# A nanobody against a helical face of a TubC docking domain protein

The target was a TubC N-terminal docking domain-containing protein from a Peptococcaceae bacterium, possibly just one domain of it.

Target sequence: MLAHELLNRLKKAGCEVRVDGETIKVRGGALTDDLRQAIRQNKPHLLAYLQEQAINTLLIKTHNRIKPCQFTKEPLTWAVEHDRRDISYALFEAEVNFSGAVLGKRIDEASHWADRLAAAWERLYASSRAVS

Starting nanobody (VHH) sequence: QVQLVESGGGSAQPGGSLRLSCAVSGSTSSIKAAGWFRQAPGKQRELVARIYSPGSSANYADSVKGRFTISRDNGWNTVYLQSNSLKPEDSAVYYCNVGPNYFLPGPDGDYWGQGTQVTVSS

Folding the sequences together gives this model.
């Protein structure tokens, strides 16, 4: 059984499914013995799928939060010209640490660094508009 | 070292379709994201679509959402842009890029192709 098929069956049964470290958390719904057995039999594939989906959700959410920054380099150029490389370092630090957390499948850490990256970019964008 | 070659550009009628391809050669192990950008004469280069590792999650510029689809193979050897329902406003040189960053635009780590022209008749 493919991981996305099992997840769809769980959702149709009304279950909420998430990953917590290396644990799959299932809440609510009609969690039948057949579904419990399917989870146990498919745990490694379901876990990997849920981790990938969680990372993808963070990527989309973060992209949407920093959307103006992705379309232009002007705020980064502004940071160099106005001696605000401190914000650029914060962005680079958040990017590198997000990448490391994704590689290590540490979803909570990835979420932390994505939030910090988006917050730093929002500060840069606001600063560049206030001065210009 | 990574090299990019775009192809699949050309002329289209309004409402037509083109499939752009970006062939990626060299070491691809560090790639975290790929994008298609476009530049019309006298305009700044703009993001069209971006696709991420892992998986195939993608974001689009509002002007192309629902009409364009970015995709890639698992090895980052090819990145595609399926461009449907083309409009004269889509006419531009289209550039592919790949890089080691998810979010930051980066001259230091990104690789760019030479571009492929898309021309949609008015």
């Amino acid at each position: 059984m493919l991981a996305h098929e099992l997840l769809n069956r769980l959702k149709k049964a009304g279950c909420e499914v998430r990953v917590d470290g290396e644990t799959i958390k299932v809440r609510g719904g009609a969690l039948t013995d057949d579904l419990r057995q399917a989870i146990r039999q498919n745990k490694p594939h379901l876990l990997a799928y849920l981790q990938e989906q969680a990372i993808n959700t963070l990527l989309i959410k973060t992209h949407n939060r920093i959307k103006p920054c992705q379309f232009t380099k002007e705020p980064l150029t502004w940071a160099v010209e106005h001696d605000r490389r401190d914000i650029s370092y914060a962005l680079f630090e958040a990017e590198v640490n997000f990448s490391g957390a994704v590689l290590g499948k540490r979803i909570d850490e990835a979420s932390h660094w994505a939030d910090r990256l988006a917050a730093a970019w929002e500060r840069l964008y606001a600063s560049s508009r206030a001065v210009s | 070292q990574v090299q990019l070659v775009e192809s699949g550009g050309g002329s289209a009628q309004p409402g037509g379709s083109l499939r752009l391809s970006c062939a990626v050669s060299g070491s691809t192990s560090s790639i975290k994201a790929a994008g298609w950008f476009r530049q019309a004469p006298g305009k700044q280069r703009e993001l069209v679509a971006r696709i991420y590792s892992p998986g195939s999650s993608a974001n689009y510029a509002d002007s192309v959402k629902g009409r364009f689809t970015i995709s890639r193979d698992n090895g980052w050897n090819t990145v595609y842009l399926q461009s449907n329902s083309l409009k004269p406003e889509d006419s531009a040189v289209y550039y592919c890029n790949v890089g080691p960053n998810y979010f930051l635009p980066g001259p230091d780590g990104d690789y760019w192709g030479q571009g492929t022209q898309v021309t949609v008749s008015s």

The site lay on target helices, spanning Asn56 to Ile66 and Leu91 to Leu103, together with Leu117 and Trp121. The nanobody met it mainly through CDR2 and CDR3. Numbering runs sequentially along each chain and follows no antibody scheme.

All structures and binding effects here were computed, and only experiments could confirm them. Each round made one substitution in the template, the best design up to that point.

## The CDR2 flank

Round 1 made p.Asn59Ala in CDR2, where the asparagine rested against target Ile60 and His63. The change was predicted to strengthen binding, and the variant became the template. Alanine kept only the His63 contact. A short side chain probably fitted more easily here and avoided burying an amide with no hydrogen-bond partner.

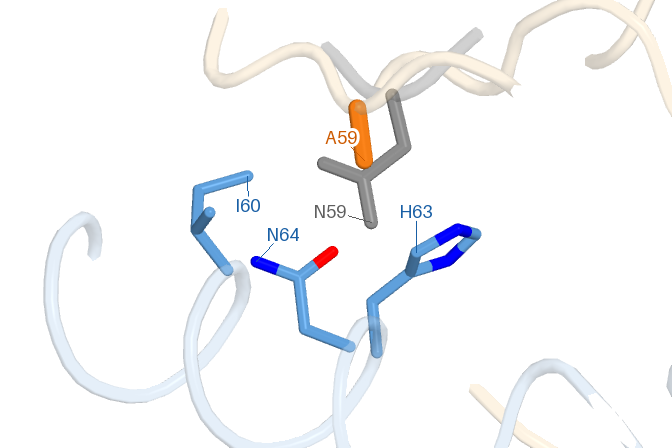
Binder p.Asn59Ala near target Ile60, His63 and Asn64, with the old side chain gray, the new one orange and target residues blue. Throughout, dashed lines are the polar contacts of just the one model drawn; the text counts only contacts that most of the models share.

In round 2, p.Gly55Asn replaced a CDR2 glycine that only grazed target Glu52. The variant was a much poorer predicted binder. Asparagine lay against Glu52, but binder Arg50 and Tyr52 lost their packing on target His63, and binder Pro54 left target Ile55. Accommodating the amide may have disturbed the loop.

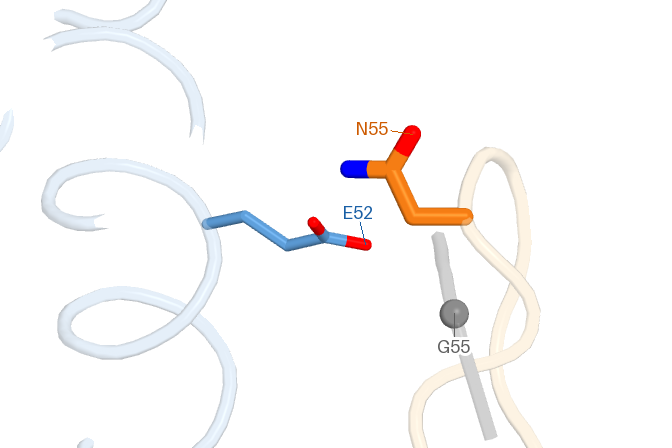
Binder p.Gly55Asn beside target Glu52.

## The CDR3 aromatics and the neighbouring CDR2 loop

Round 3 tried p.Phe103Tyr in CDR3. The phenylalanine sat among target Leu59, Thr62, His63, Ile66, Phe71, Phe98 and Leu117, its backbone hydrogen-bonded to Glu95 and Trp121. The added hydroxyl was predicted to weaken binding severely. No reliable pose emerged, suggesting that this largely nonpolar pocket lacked room or a partner for it.

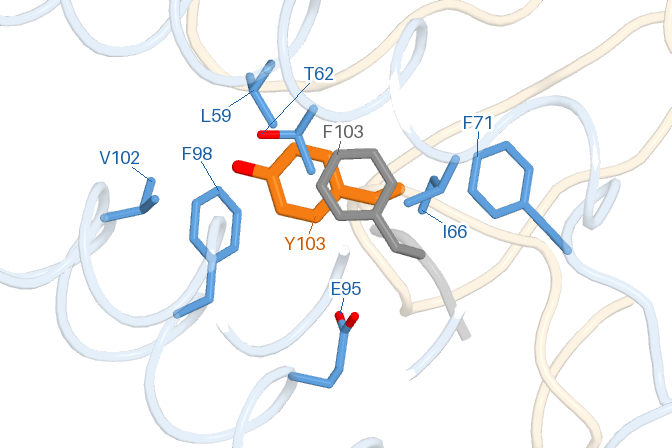
Binder p.Phe103Tyr laid onto the template's pose, with target Leu59, Thr62, Ile66 and Phe98.

Next door, binder Tyr102 lay against target Leu59, Phe98 and Ser99, with a backbone hydrogen bond to Glu95. Round 4 made p.Tyr102Ile and gave a far poorer predicted binder. Isoleucine kept all these contacts except Leu59, while binder Asp62 lost its salt bridge to target Lys67. The ring's reach and flat surface probably mattered beyond simple hydrophobicity.

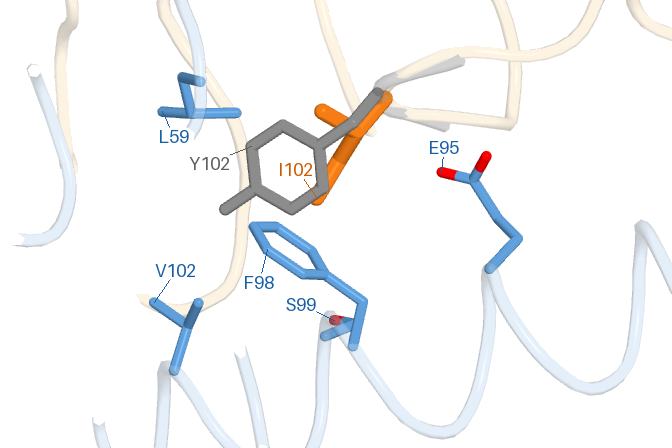
Binder p.Tyr102Ile with target Leu59, Glu95, Phe98 and Ser99.

Round 5 enlarged the CDR2 alanine touching target His63, through p.Ala59Leu. This was predicted to weaken binding. The leucine packed against target Leu59 and Ile60 instead, and binder Ser57 lost its hydrogen bond to target Asn56. Even a nonpolar side chain of this size seemed to crowd the loop.

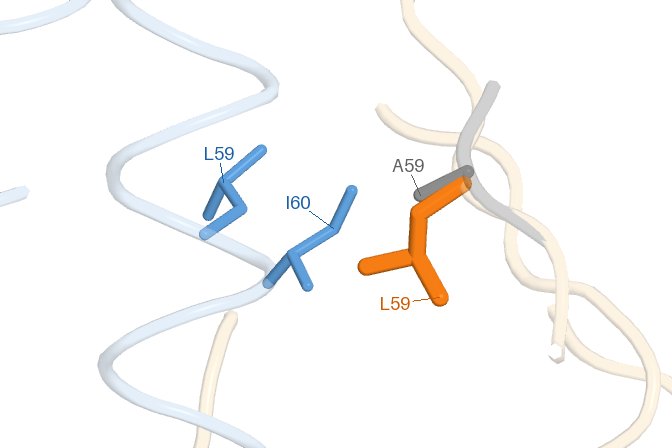
Binder p.Ala59Leu with target Leu59 and Ile60, the old binder laid onto the new pose.

In round 6, p.Pro54Ser removed a CDR2 proline that contacted target Ile55 and Val102. Predicted binding weakened sharply. Serine merely brushed those residues, and binder Tyr52 and Phe103 both lost their packing on target His63. Proline likely supplied both a nonpolar surface and a stiffer loop.

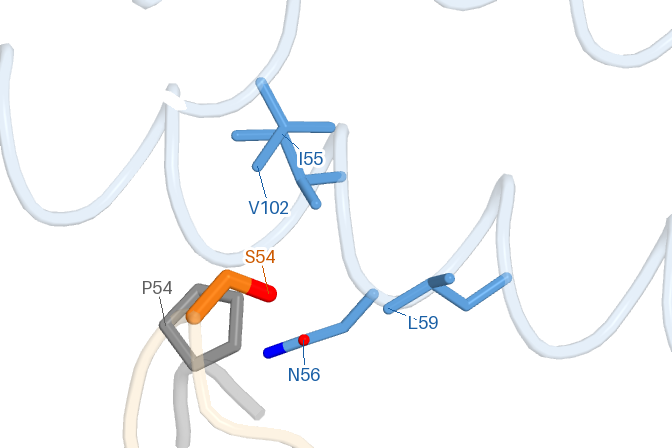
Binder p.Pro54Ser with target Ile55, Asn56, Leu59 and Val102.

Round 7 introduced p.Phe103Thr, replacing the ring held between target Leu59, Phe98 and their neighbours. The result was a much poorer predicted binder. Threonine hydrogen-bonded to target Glu95 and Trp121 and still reached Ile66 and Leu117, but lost Leu59, Thr62, His63, Phe71 and Phe98. Polar contacts apparently could not pay for an underfilled pocket.

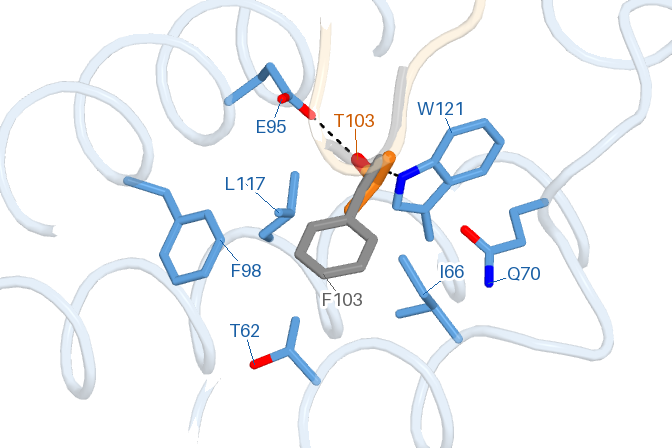
Binder p.Phe103Thr with target Ile66, Glu95, Leu117 and Trp121.

With p.Tyr102Ala, round 8 cut away the ring lying on target Leu59, Phe98 and Ser99. This was predicted to weaken binding greatly, and the complex could not be placed with confidence. A methyl group presumably covered too little of the patch.

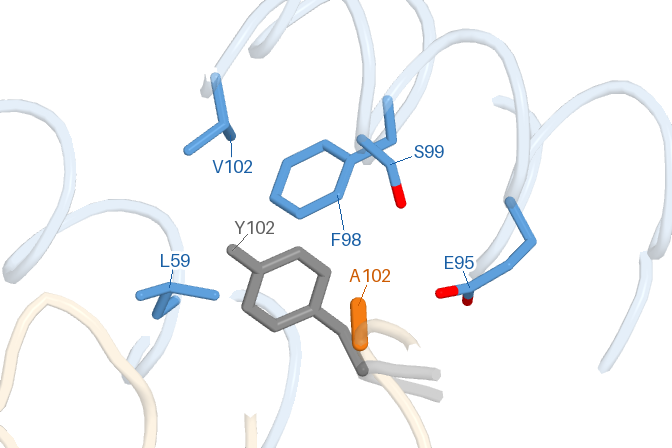
Binder p.Tyr102Ala laid onto the template's pose, with target Leu59, Phe98 and Ser99.

Round 9 tested p.Phe103Leu, an aliphatic replacement for the ring that spanned target Leu59, Ile66 and Phe98. It produced a far poorer predicted binder. Leucine retained target Thr62, His63, Phe98 and Leu117 but missed Leu59, Ile66 and Phe71. The pose shifted, and binder Tyr52 lost its hydrogen bond to target His63. The pocket seemed to select for shape as well as nonpolar character.

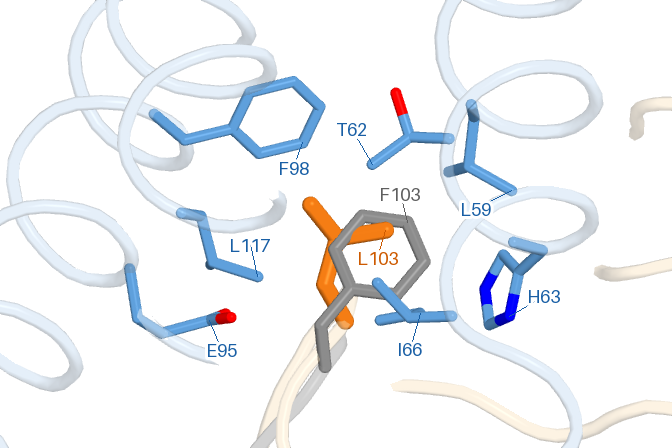
Binder p.Phe103Leu with target Thr62, His63, Phe98 and Leu117.

## CDR1, CDR2 and the rim of the site

Round 10 moved to CDR1 with p.Lys32Leu, where the lysine made only glancing contact with target Ser99. The variant was a better predicted binder and took over as the template. Leucine packed against target Leu103, while binder Tyr102 gained target Val102 and binder Pro105 gained target Trp121. Exchanging a little-used charge for nonpolar packing probably outweighed two losses: binder Pro54's contact with target Ile55, and binder Asp62's salt bridge.

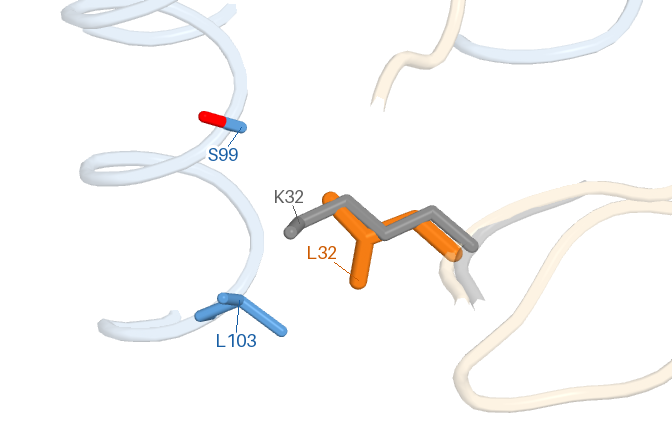
Binder p.Lys32Leu with target Ser99 and Leu103.

In CDR2, Tyr52 lay across target Leu59, Ile60 and His63 and hydrogen-bonded to the histidine. Round 11 made p.Tyr52Val, which was predicted to weaken binding drastically. There was no trustworthy pose. Valine lacks both the ring and the hydroxyl, so either loss could have been responsible.

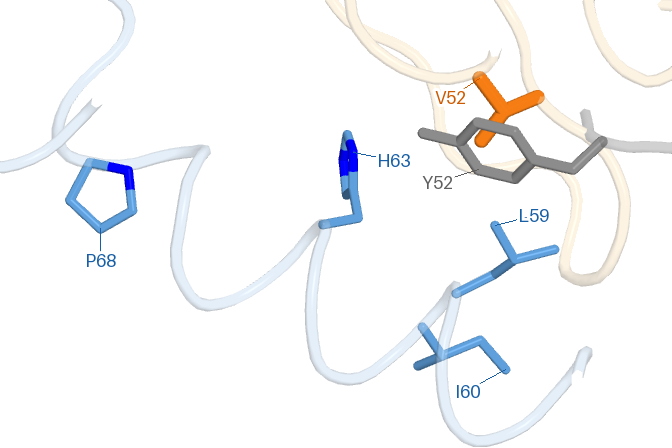
Binder p.Tyr52Val with target Leu59, Ile60 and His63.

Round 12 made p.Pro105Ile, at a CDR3 proline resting on target Trp121. Predicted binding was essentially unchanged, and the template kept proline. Isoleucine only skimmed target Glu74 and Pro75. New contacts, including binder Leu104 with target Pro75, may have offset losses such as the backbone bond from binder Phe103 to target Trp121.

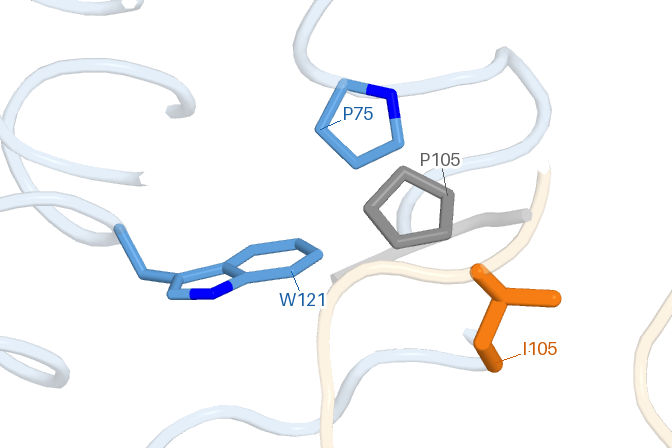
Binder p.Pro105Ile with target Pro75 and Trp121.

Round 13 applied p.Gly55Ser to the CDR2 glycine, which now had no persistent target contact. The variant was neither a better nor a poorer predicted binder, so glycine stayed. Serine touched target Glu52 and hydrogen-bonded to Asn56. It was apparently small enough to fit where asparagine had not, but an extra bond at the rim brought no clear benefit.

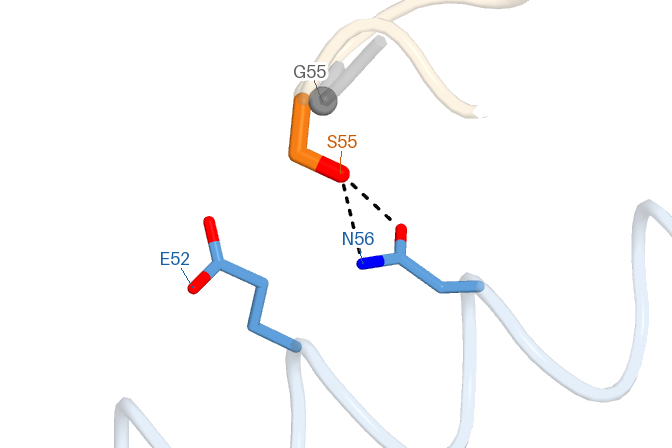
Binder p.Gly55Ser with target Glu52 and Asn56.

In round 14, p.Ser57Tyr replaced a CDR2 serine that hydrogen-bonded to target Asn56 and packed against Asn56 and Ile60. Binding was predicted to weaken greatly. The tyrosine reached target Glu52, Ile55 and Leu59 instead, bonding to the Glu52 backbone. The pose moved and binder Tyr52 lost its packing on target Ile60 and His63, so the bulk probably displaced more useful contacts.

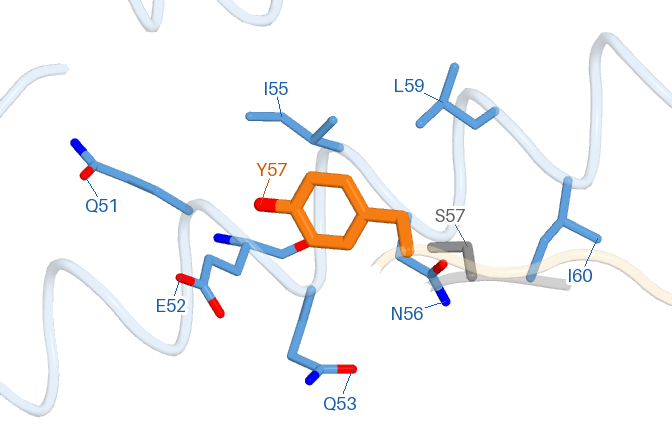
Binder p.Ser57Tyr with target Glu52, Ile55, Asn56, Leu59 and Ile60.

## The CDR3 tip and the surface around target His63

Round 15 repeated p.Phe103Leu in the template carrying Leu32, where the ring touched target Leu59, Thr62, His63, Ile66, Phe98 and Leu117. The variant was again a far poorer predicted binder. This time leucine missed target His63 and Ile66, the pose shifted, and binder Leu32 came away from target Leu103. In both backgrounds, the ring seemed to set how the whole nanobody sat.

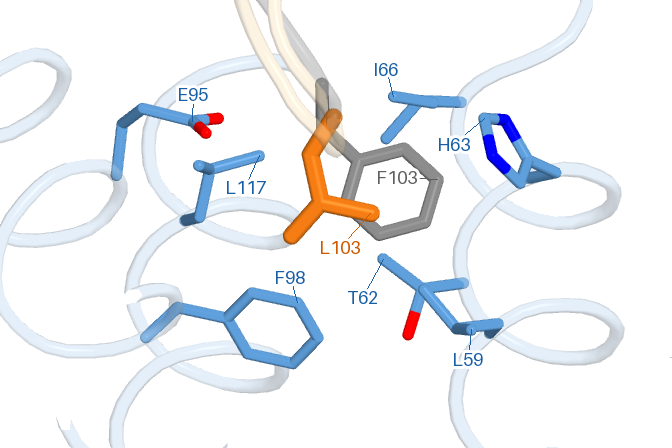
Binder p.Phe103Leu with target Leu59, His63, Ile66 and Phe98.

Round 16 brought in a charge with p.Tyr102Glu, where the CDR3 ring covered target Leu59, Phe98, Ser99 and Val102. A severe weakening of binding was predicted. No dependable pose was found. Like isoleucine and alanine, glutamate lacked the ring, and a carboxylate on a mostly nonpolar patch near target Glu95 probably added to the cost.

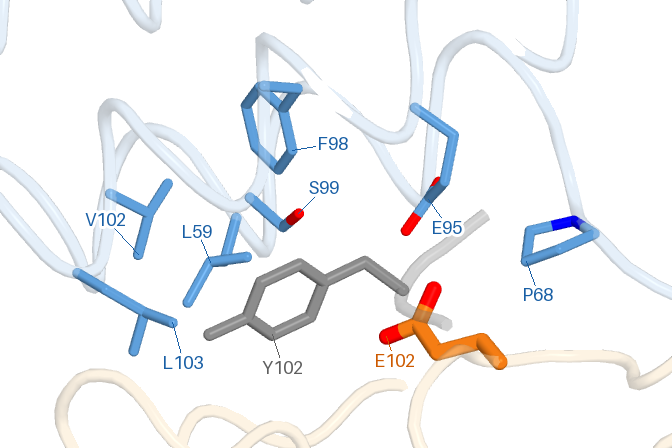
Binder p.Tyr102Glu laid onto the template's pose, with target Leu59, Glu95, Phe98 and Val102.

In round 17, p.Ala59Asn restored the original CDR2 residue in place of the alanine touching target His63. This made a much poorer predicted binder. Asparagine regained target Ile60 and even hydrogen-bonded to Asn64, but binder Ser57 lost its bond to target Asn56, as it had with leucine here. Size therefore looked a likelier problem than an unpaired amide.

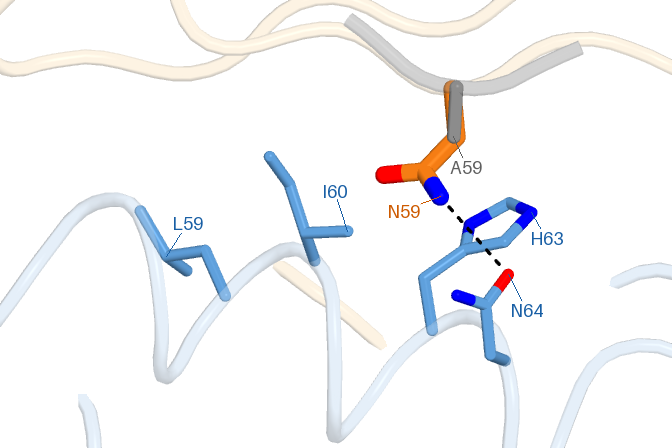
Binder p.Ala59Asn with target Ile60, His63 and Asn64.

Round 18 made p.Leu104Lys in CDR3, where leucine nestled against target Leu91, Phe92, Glu95 and Trp121. The substitution was predicted to weaken binding heavily. It left no well-defined pose. Despite the nearby glutamate, burying a charge among these hydrophobic side chains was probably too costly.

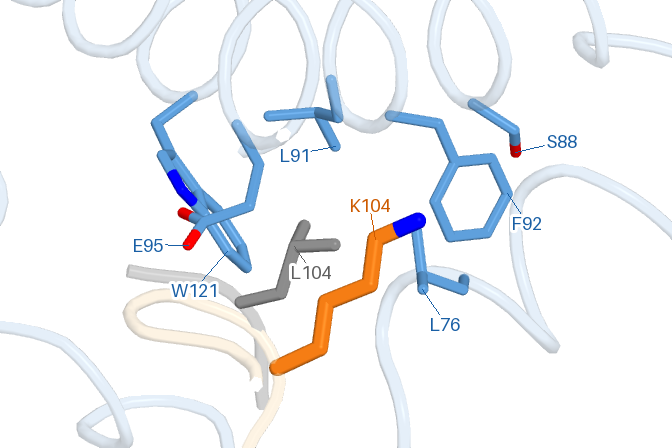
Binder p.Leu104Lys laid onto the template's pose, with target Leu91, Phe92, Glu95 and Trp121.

## What this target wants from a binder

The best design carried p.Lys32Leu/p.Asn59Ala. It was a far better predicted binder than the starting nanobody, with a confidently modelled interface.

Final sequence: QVQLVESGGGSAQPGGSLRLSCAVSGSTSSILAAGWFRQAPGKQRELVARIYSPGSSAAYADSVKGRFTISRDNGWNTVYLQSNSLKPEDSAVYYCNVGPNYFLPGPDGDYWGQGTQVTVSS

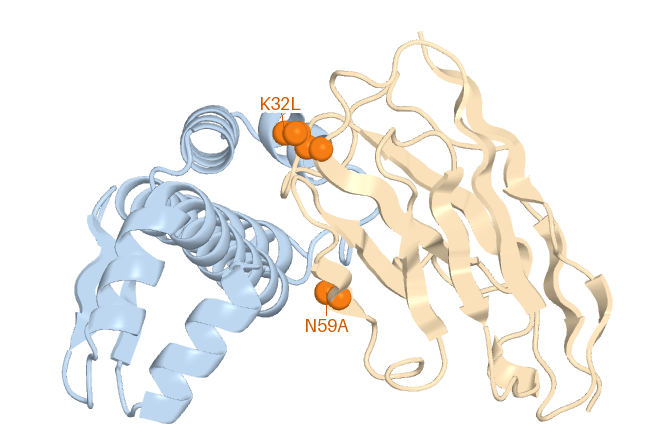
The whole final complex, target pale blue and binder pale orange, with the side chains that differ from the start as orange spheres.

The predictions favored a hydrophobic CDR3 tip. Binder Phe103 filled the pocket around target Leu59, Ile66, Phe98 and Leu117, Tyr102 covered the adjoining patch, and Leu104 lay against target Leu91, Phe92 and Trp121. The backbone of binder residues 102 and 103 hydrogen-bonded to target Glu95.

Around that core, they favored binder Tyr52 against target His63, proline at binder position 54, and small residues at 55, 57 and 59, with Ser57 bonding to target Asn56. In CDR1, a leucine at 32 reaching target Leu103 was preferred to lysine. Binder position 105 tolerated either proline or isoleucine.

The predictions argued against removing the ring at binder position 52, 102 or 103, adding a hydroxyl to Phe103, placing a charge at 102 or 104, or crowding CDR2. New hydrogen bonds did not make up for disturbing the existing packing.